# Mutations in a helical minibinder against a YdhG-like protein

The target is a bacterial YdhG-like domain-containing protein.

Target sequence: MNASEQIDQLIERTADWRGKTLASVRKIILEADKEIVEEWKWMGSPVWSRDGIIAVGNPHKGKVKLTFMYGAKLADPDKLFNAGFEGNERRAIDFFEGDKVNARALKDLIRAAVEYNQARKPTKAPAAKAKKAATAKKAGKR

Starting binder: MSARERRKERLLRPLRSEFLRLKERLMDIYVDLLIALDDYARAGGGEERERARRRAERAGRKFRAAYREYERFLARVEPVERM

In silico complex, binder last:
Amino acid sequence: MNASEQIDQLIERTADWRGKTLASVRKIILEADKEIVEEWKWMGSPVWSRDGIIAVGNPHKGKVKLTFMYGAKLADPDKLFNAGFEGNERRAIDFFEGDKVNARALKDLIRAAVEYNQARKPTKAPAAKAKKAATAKKAGKR
Amino acid sequence: MSARERRKERLLRPLRSEFLRLKERLMDIYVDLLIALDDYARAGGGEERERARRRAERAGRKFRAAYREYERFLARVEPVERM
């Protein structure tokens, strides 16, 4: 079963307002950027990715949570973030029963997250340097 | 729904609630670990790199502890699922 089918099943078995909210959030995320892919990771969590993780969505008790890995680094002019402030960099949107999902604002935030992922590439390629060093210095290589 | 199925559901309902709480906490800890690892990979040198390493090690310990709690939870759930 692929990731999108797993997310379909999660939404279906969440047979209350949280399933409907998660479905709405999912649709908005995928509409924001055609290159976003769905993943199914970490104990059955929807993950949306584009050049790295953008967000993780979960139905929890009394809410649906959408967590942004580097939310504190994103411009949030519509004040969507309302949770996750105990994290230095992660932020979240907790959706409660009766909340309307602001599609325009959420799409803007998703696009900002994509841009942040793309801009974070190392200017001197430290990941490539670290990989090269690890490969070259394995003991007994020759 | 049979009497056996009703008994199983009564046992499963609180476990589902506990699962959701454990999953929420574990996901927050995991996201913090991913951030710490990414920060360490991007750190330059000297104090910045040493601080990033210590943060990554602390985040790793928190994640392993939370994951062990989740594994213990799964072990408690398995016999009920087999009912």

Every structure and effect on binding described here is a computed estimate, presumably reasonable but not measured.

## The middle of helix 1

The first variant makes the mutation Asp28→Gln in helix 1 of the starting binder, and is predicted to bind worse. Glutamine still lies against target Arg90 but loses aspartate's salt bridge and backbone hydrogen bond to it, which probably outweighs any relief from repulsion by target Glu86. The starting binder remains the template, the best design so far on which each variant is built.

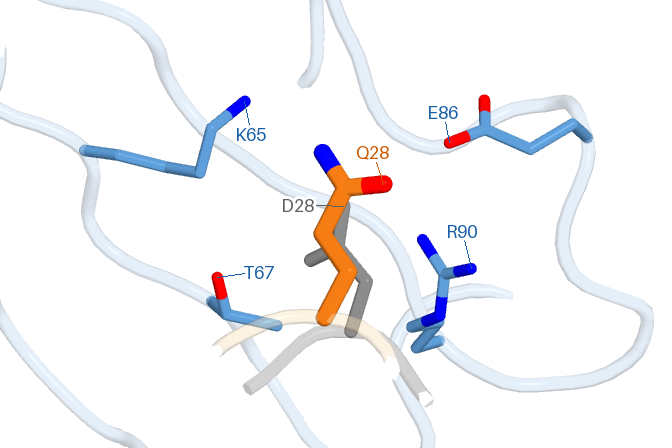
Asp28→Gln, with the old side chain in gray, the new one in orange, and target Lys65, Thr67, Glu86 and Arg90 in blue. Dashes in these pictures mark polar contacts in a single prediction; a bond that most other predictions lack is treated as absent in the text.

Tyr30→His ranks far worse. Tyrosine rests against target Trp42 and hydrogen-bonds to it, and the smaller, more polar histidine may cover that indole poorly. The variant cannot be placed reliably on the target, so its contacts are unknown.

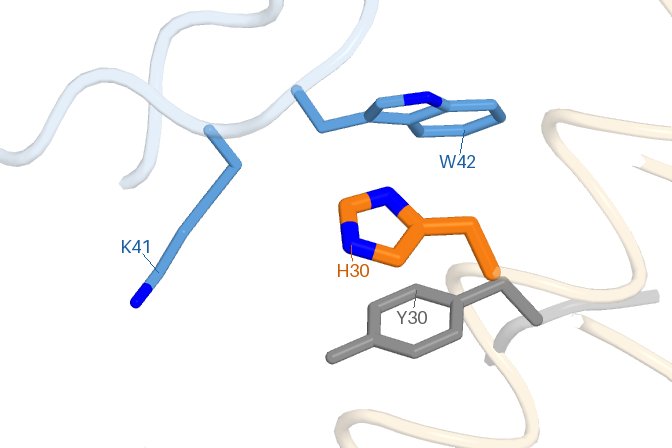
Tyr30→His beside target Lys41 and Trp42.

## The flank of helix 2

In the binder's second helix, Tyr70→Glu is predicted to impair binding. Neither side chain touches the target consistently, although binder Tyr30 gains contact with target Met43, and binder Tyr67 with target Trp42. These contacts do not explain the loss.

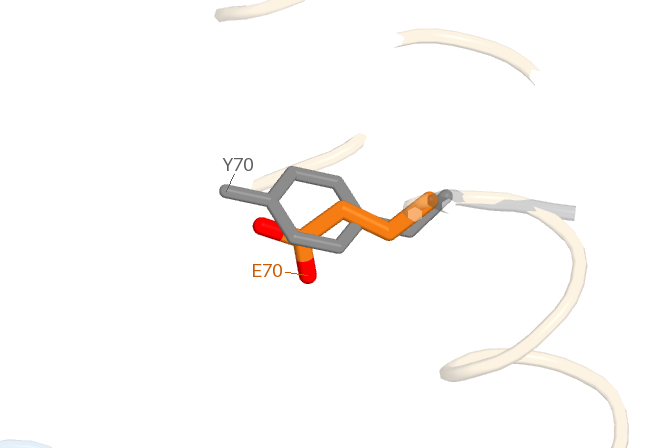
Binder Tyr70→Glu, with the old binder superimposed on the new pose and no target residue close enough to draw.

One turn away, Tyr67→Glu is predicted to bind far better and becomes the template. The tyrosine has no stable target contact, and glutamate only grazes target Trp42. Along helix 1, Phe19 and Leu22 now reach target Met43 and Lys23 settles against target Asn58, while Met27 leaves target Met43 and Glu24 loses its salt bridge to target Lys65. The benefit may therefore be indirect, arising from how helix 1 sits.

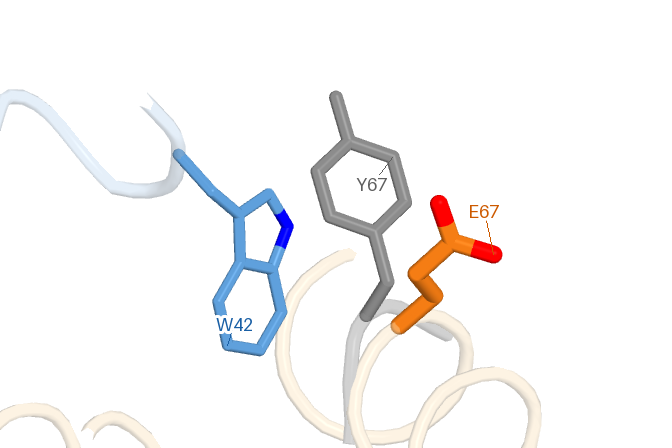
Tyr67→Glu near target Trp42, with the old binder superimposed on the new pose.

## The long face of helix 1

Ile35→Asn ranks far worse. Isoleucine nestles among target Met69, Tyr70, Glu89 and Arg90. Asparagine instead hydrogen-bonds to target Tyr70 and Glu89, and the binder takes a different pose. The polar bonds apparently cannot replace nonpolar packing here.

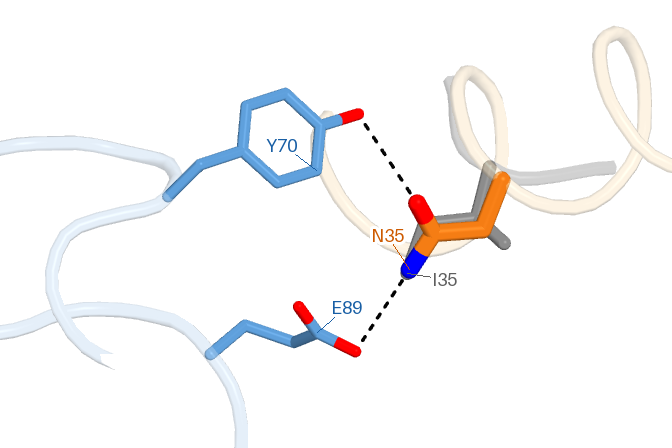
Ile35→Asn with target Tyr70 and Glu89, the old binder overlaid on the new pose.

Arg21→Asp is predicted to improve binding and is carried forward. Arginine puts a positive charge near target Lys61, whereas aspartate lies against that lysine and forms a salt bridge. Binder Ser17 adds a backbone hydrogen bond to the same lysine, and binder Leu20 also meets it. Turning repulsion into attraction plausibly draws this stretch closer.

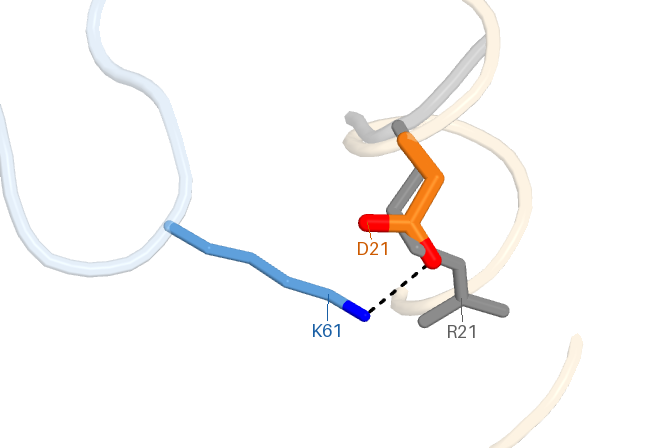
Arg21→Asp beside target Lys61.

Near the end of the helix, Arg42→Met leaves predicted binding about the same and is not kept. Arginine hydrogen-bonds to the backbone of target Asp51, Asn117 and Arg120, but sits near the positive charge of Arg120. Methionine only brushes that residue, which gains a salt bridge with binder Asp39. Lost hydrogen bonds and better charge pairing may cancel.

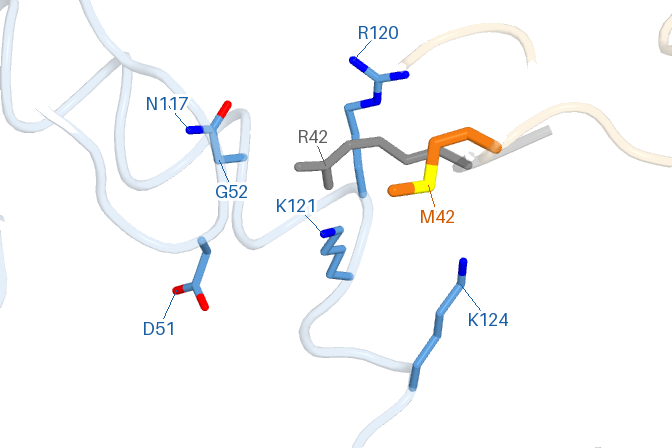
Arg42→Met among target Asp51, Asn117, Arg120 and their neighbors.

Together, Leu22→Met, Asp28→Pro and Asp39→Leu rank better, and all three enter the template. Met22 makes fuller contact with target Met43 than leucine does. Leu39 trades a hydrogen bond to target Tyr70 for packing against it, and removes a negative charge near target Glu89. Pro28 gives up the salt bridge to target Arg90 along with the repulsion from target Glu86. No single mutation can be credited, and given the result with Gln28, the other two may be covering a cost at that position.

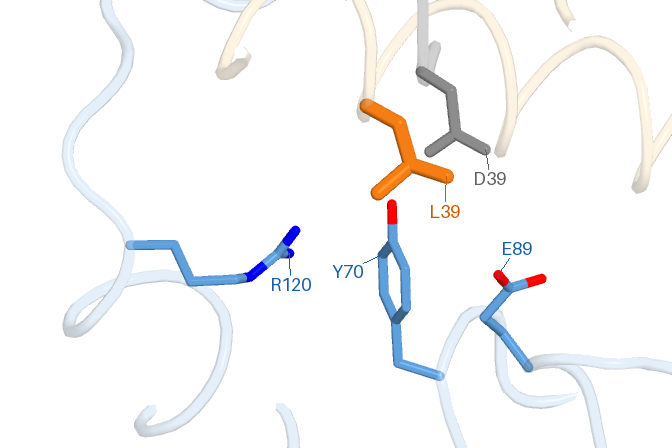
Asp39→Leu with target Tyr70, Glu89 and Arg120.

## The surface around target Trp42 and Met69

The combination of Leu26→Phe, Leu34→Asp and Glu67→Pro is predicted to bind far worse. Phe26 keeps target Met43 but loses Trp42, and Pro67 loses glutamate's faint contact with that tryptophan. Leu34 lies on target Ile53 and Met69, while Asp34 meets Trp42 and Met69. A carboxylate on a nonpolar surface could be costly, as could proline within helix 2, but the effects cannot be separated.

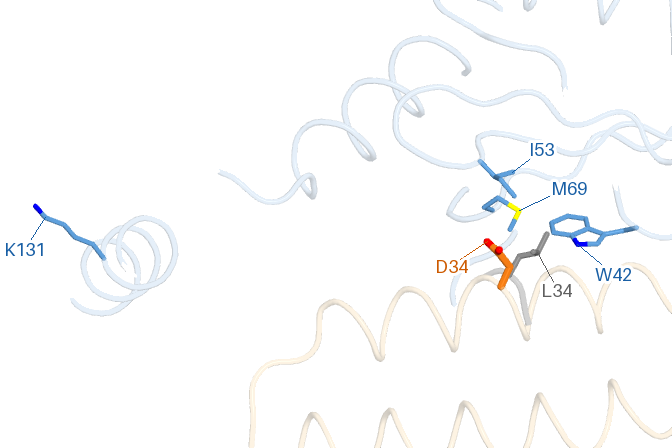
Leu34→Asp with target Trp42, Ile53 and Met69.

Ile35→Val ranks level with the template, which keeps isoleucine. Valine retains target Met69, Tyr70 and Glu89 but no longer reaches Arg90. Set beside the asparagine variant, this suggests that nonpolar character matters more than exact size.

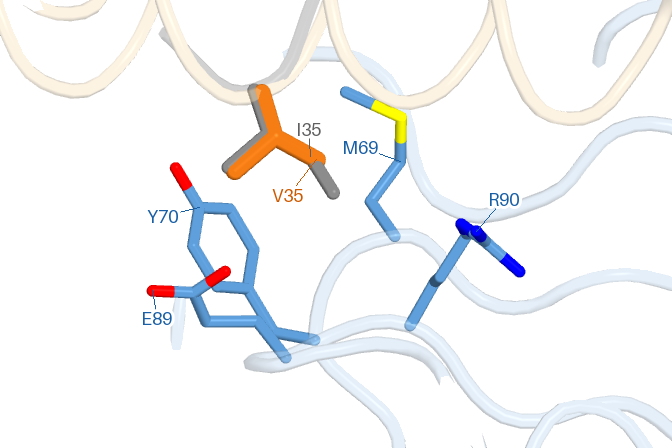
Ile35→Val among target Met69, Tyr70, Glu89 and Arg90.

## The polar rim and the outer surface

With Asp21→Glu, predicted binding hardly changes, and aspartate stays. Both acids touch target Lys61 and form the salt bridge, although binder Ser17 loses its backbone hydrogen bond to the lysine. Charge seems to count for more than length.

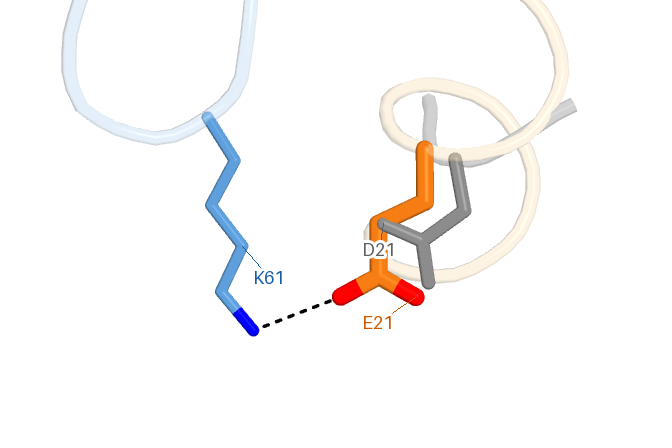
Asp21→Glu beside target Lys61.

A variant combining Ala3→Pro and Leu33→Tyr in helix 1 with Glu78→Asp in helix 2 ranks about the same and is set aside. None of these positions has a lasting target contact before or after, which probably explains their tolerance.

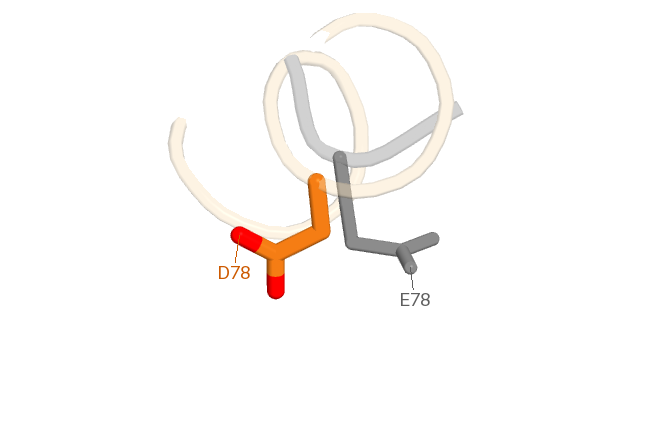
Glu78→Asp, with no target residue close enough to draw.

Asp32→Tyr has little predicted effect and is not adopted. Aspartate forms a salt bridge with target Arg90, whereas tyrosine finds no regular partner, and binder Ile35 also loses touch with that arginine. This salt bridge appears dispensable.

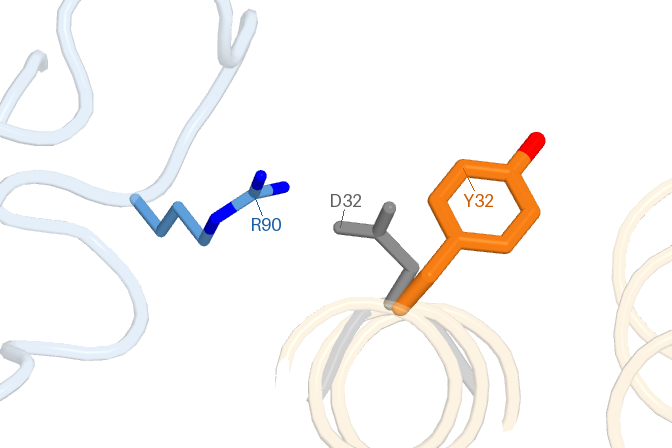
Asp32→Tyr near target Arg90.

## The target's tryptophan loop and lysine-rich tail

Binder mutations Tyr30→Phe, Arg49→Asp and Tyr70→Ile are together predicted to impair binding. Position 30 keeps target Trp42 but exchanges Lys41 for Met43. Asp49 loses arginine's contact with target Lys124 and forms no salt bridge in its place. Binder Tyr70, which in this template lies against target Trp42 and Met43, gives way to an isoleucine that reaches only Met43. Losing that ring may matter, though the pose also shifts and the cause is uncertain.

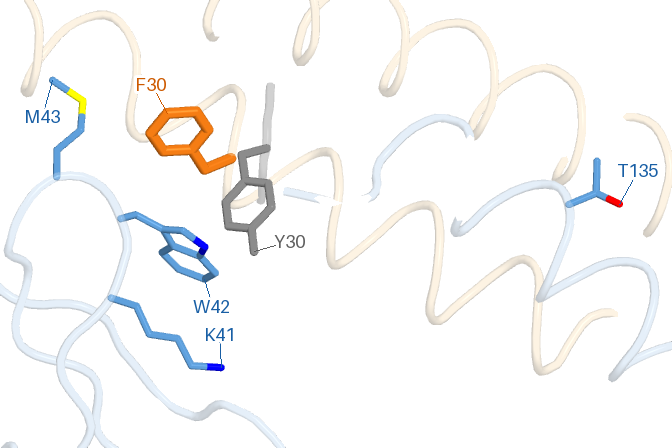
Tyr30→Phe with target Lys41, Trp42 and Met43.

Ser17→Glu, Ala41→Glu and Arg49→Ala jointly rank on a par with the template and are not retained. Glu17 replaces serine's side-chain hydrogen bond to target Lys61 with a salt bridge. Where Ala41 only skims the target's tail, Glu41 makes backbone hydrogen bonds with its Thr123 and Lys124, while Ala49 loses contact with that lysine. The tail may be too flexible for added contacts to contribute much.

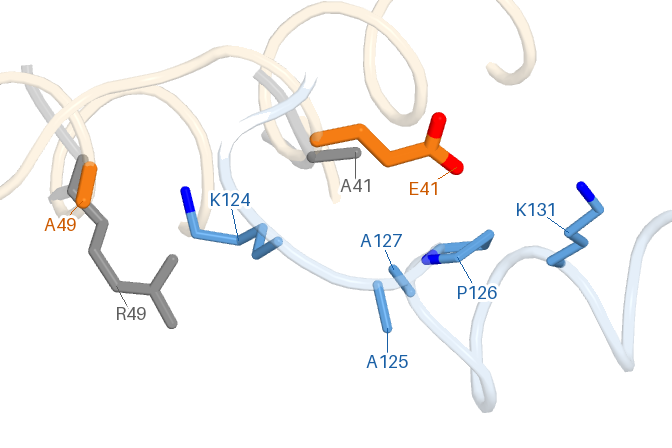
Ala41→Glu and Arg49→Ala near target Lys124, Ala125, Pro126 and Ala127.

## The central turns of helix 1

Leu34→Arg is predicted to bind about as well as the template, so leucine remains. Arginine preserves the contacts with target Ile53 and Met69 and adds Trp42, but brings its charge near target Lys41. Its long aliphatic stem can presumably stand in for leucine, as a short aspartate may not.

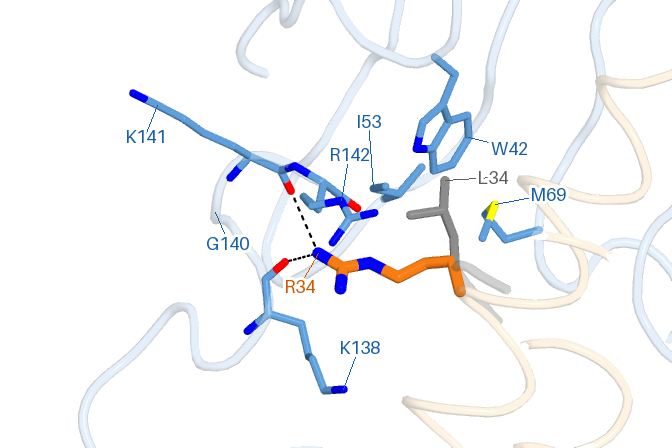
Leu34→Arg with target Trp42, Ile53, Met69 and residues of the target's tail.

Asp32→Glu makes no clear difference to the ranking and is left out. The longer acid loses the salt bridge to target Arg90 and approaches the like charge of target Glu89. As with tyrosine here, little seems to depend on that bridge.

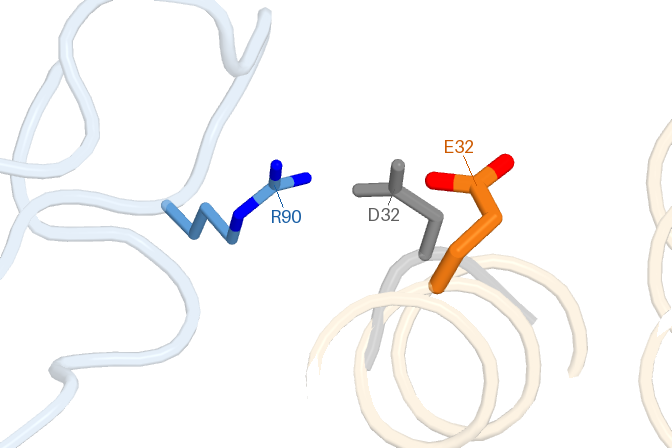
Asp32→Glu near target Arg90.

On its own, Tyr30→Phe leaves predicted binding essentially unchanged, and tyrosine stays. Both rings rest against target Lys41 and Trp42, so the hydroxyl appears unnecessary. The loss in the earlier variant containing Phe30 therefore more likely stems from Asp49, Ile70 or the combination.

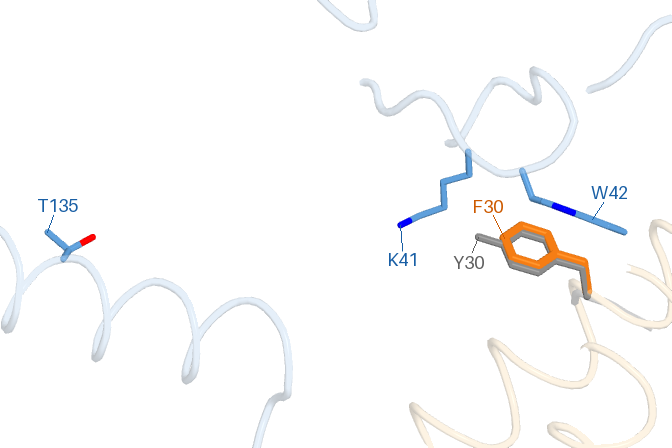
Tyr30→Phe beside target Lys41 and Trp42.

## The interface as a whole

The best design carries Arg21→Asp, Leu22→Met, Asp28→Pro, Asp39→Leu and Tyr67→Glu, and is predicted to bind far better than the starting binder, with a confidently modelled interface.

Best design: MSARERRKERLLRPLRSEFLDMKERLMPIYVDLLIALDLYARAGGGEERERARRRAERAGRKFRAAEREYERFLARVEPVERM

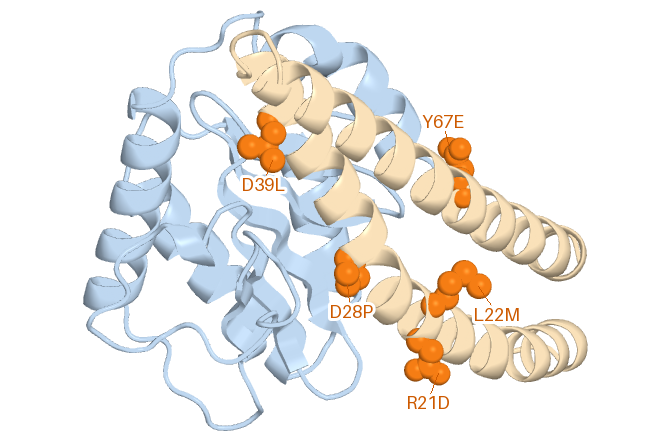
The whole complex, with the target in pale blue, the binder in pale orange and the side chains that differ from the start as orange spheres.

The predictions favor a binder that covers two largely nonpolar patches. At target Trp42 and Met43, they favor tyrosine or phenylalanine at binder position 30, accompanied in the best design by binder Met22, Leu26 and Tyr70. Nearby, position 67 does far better with glutamate than tyrosine, despite little direct contact. At target Ile53, Met69 and Tyr70, they favor isoleucine or valine at binder position 35 and a side chain with aliphatic length at 34, with binder Leu39 alongside. At the rim, either acid at binder position 21 suits target Lys61.

The predictions argue against histidine at binder position 30, asparagine at 35, arginine at 21 and, in the starting binder, glutamine at 28 or glutamate at 70. Aspartate at 34 and proline at 67 are suspect, but only as part of a combination. The salt bridge from position 32 and extra contacts with the target's tail appear to add little to predicted binding.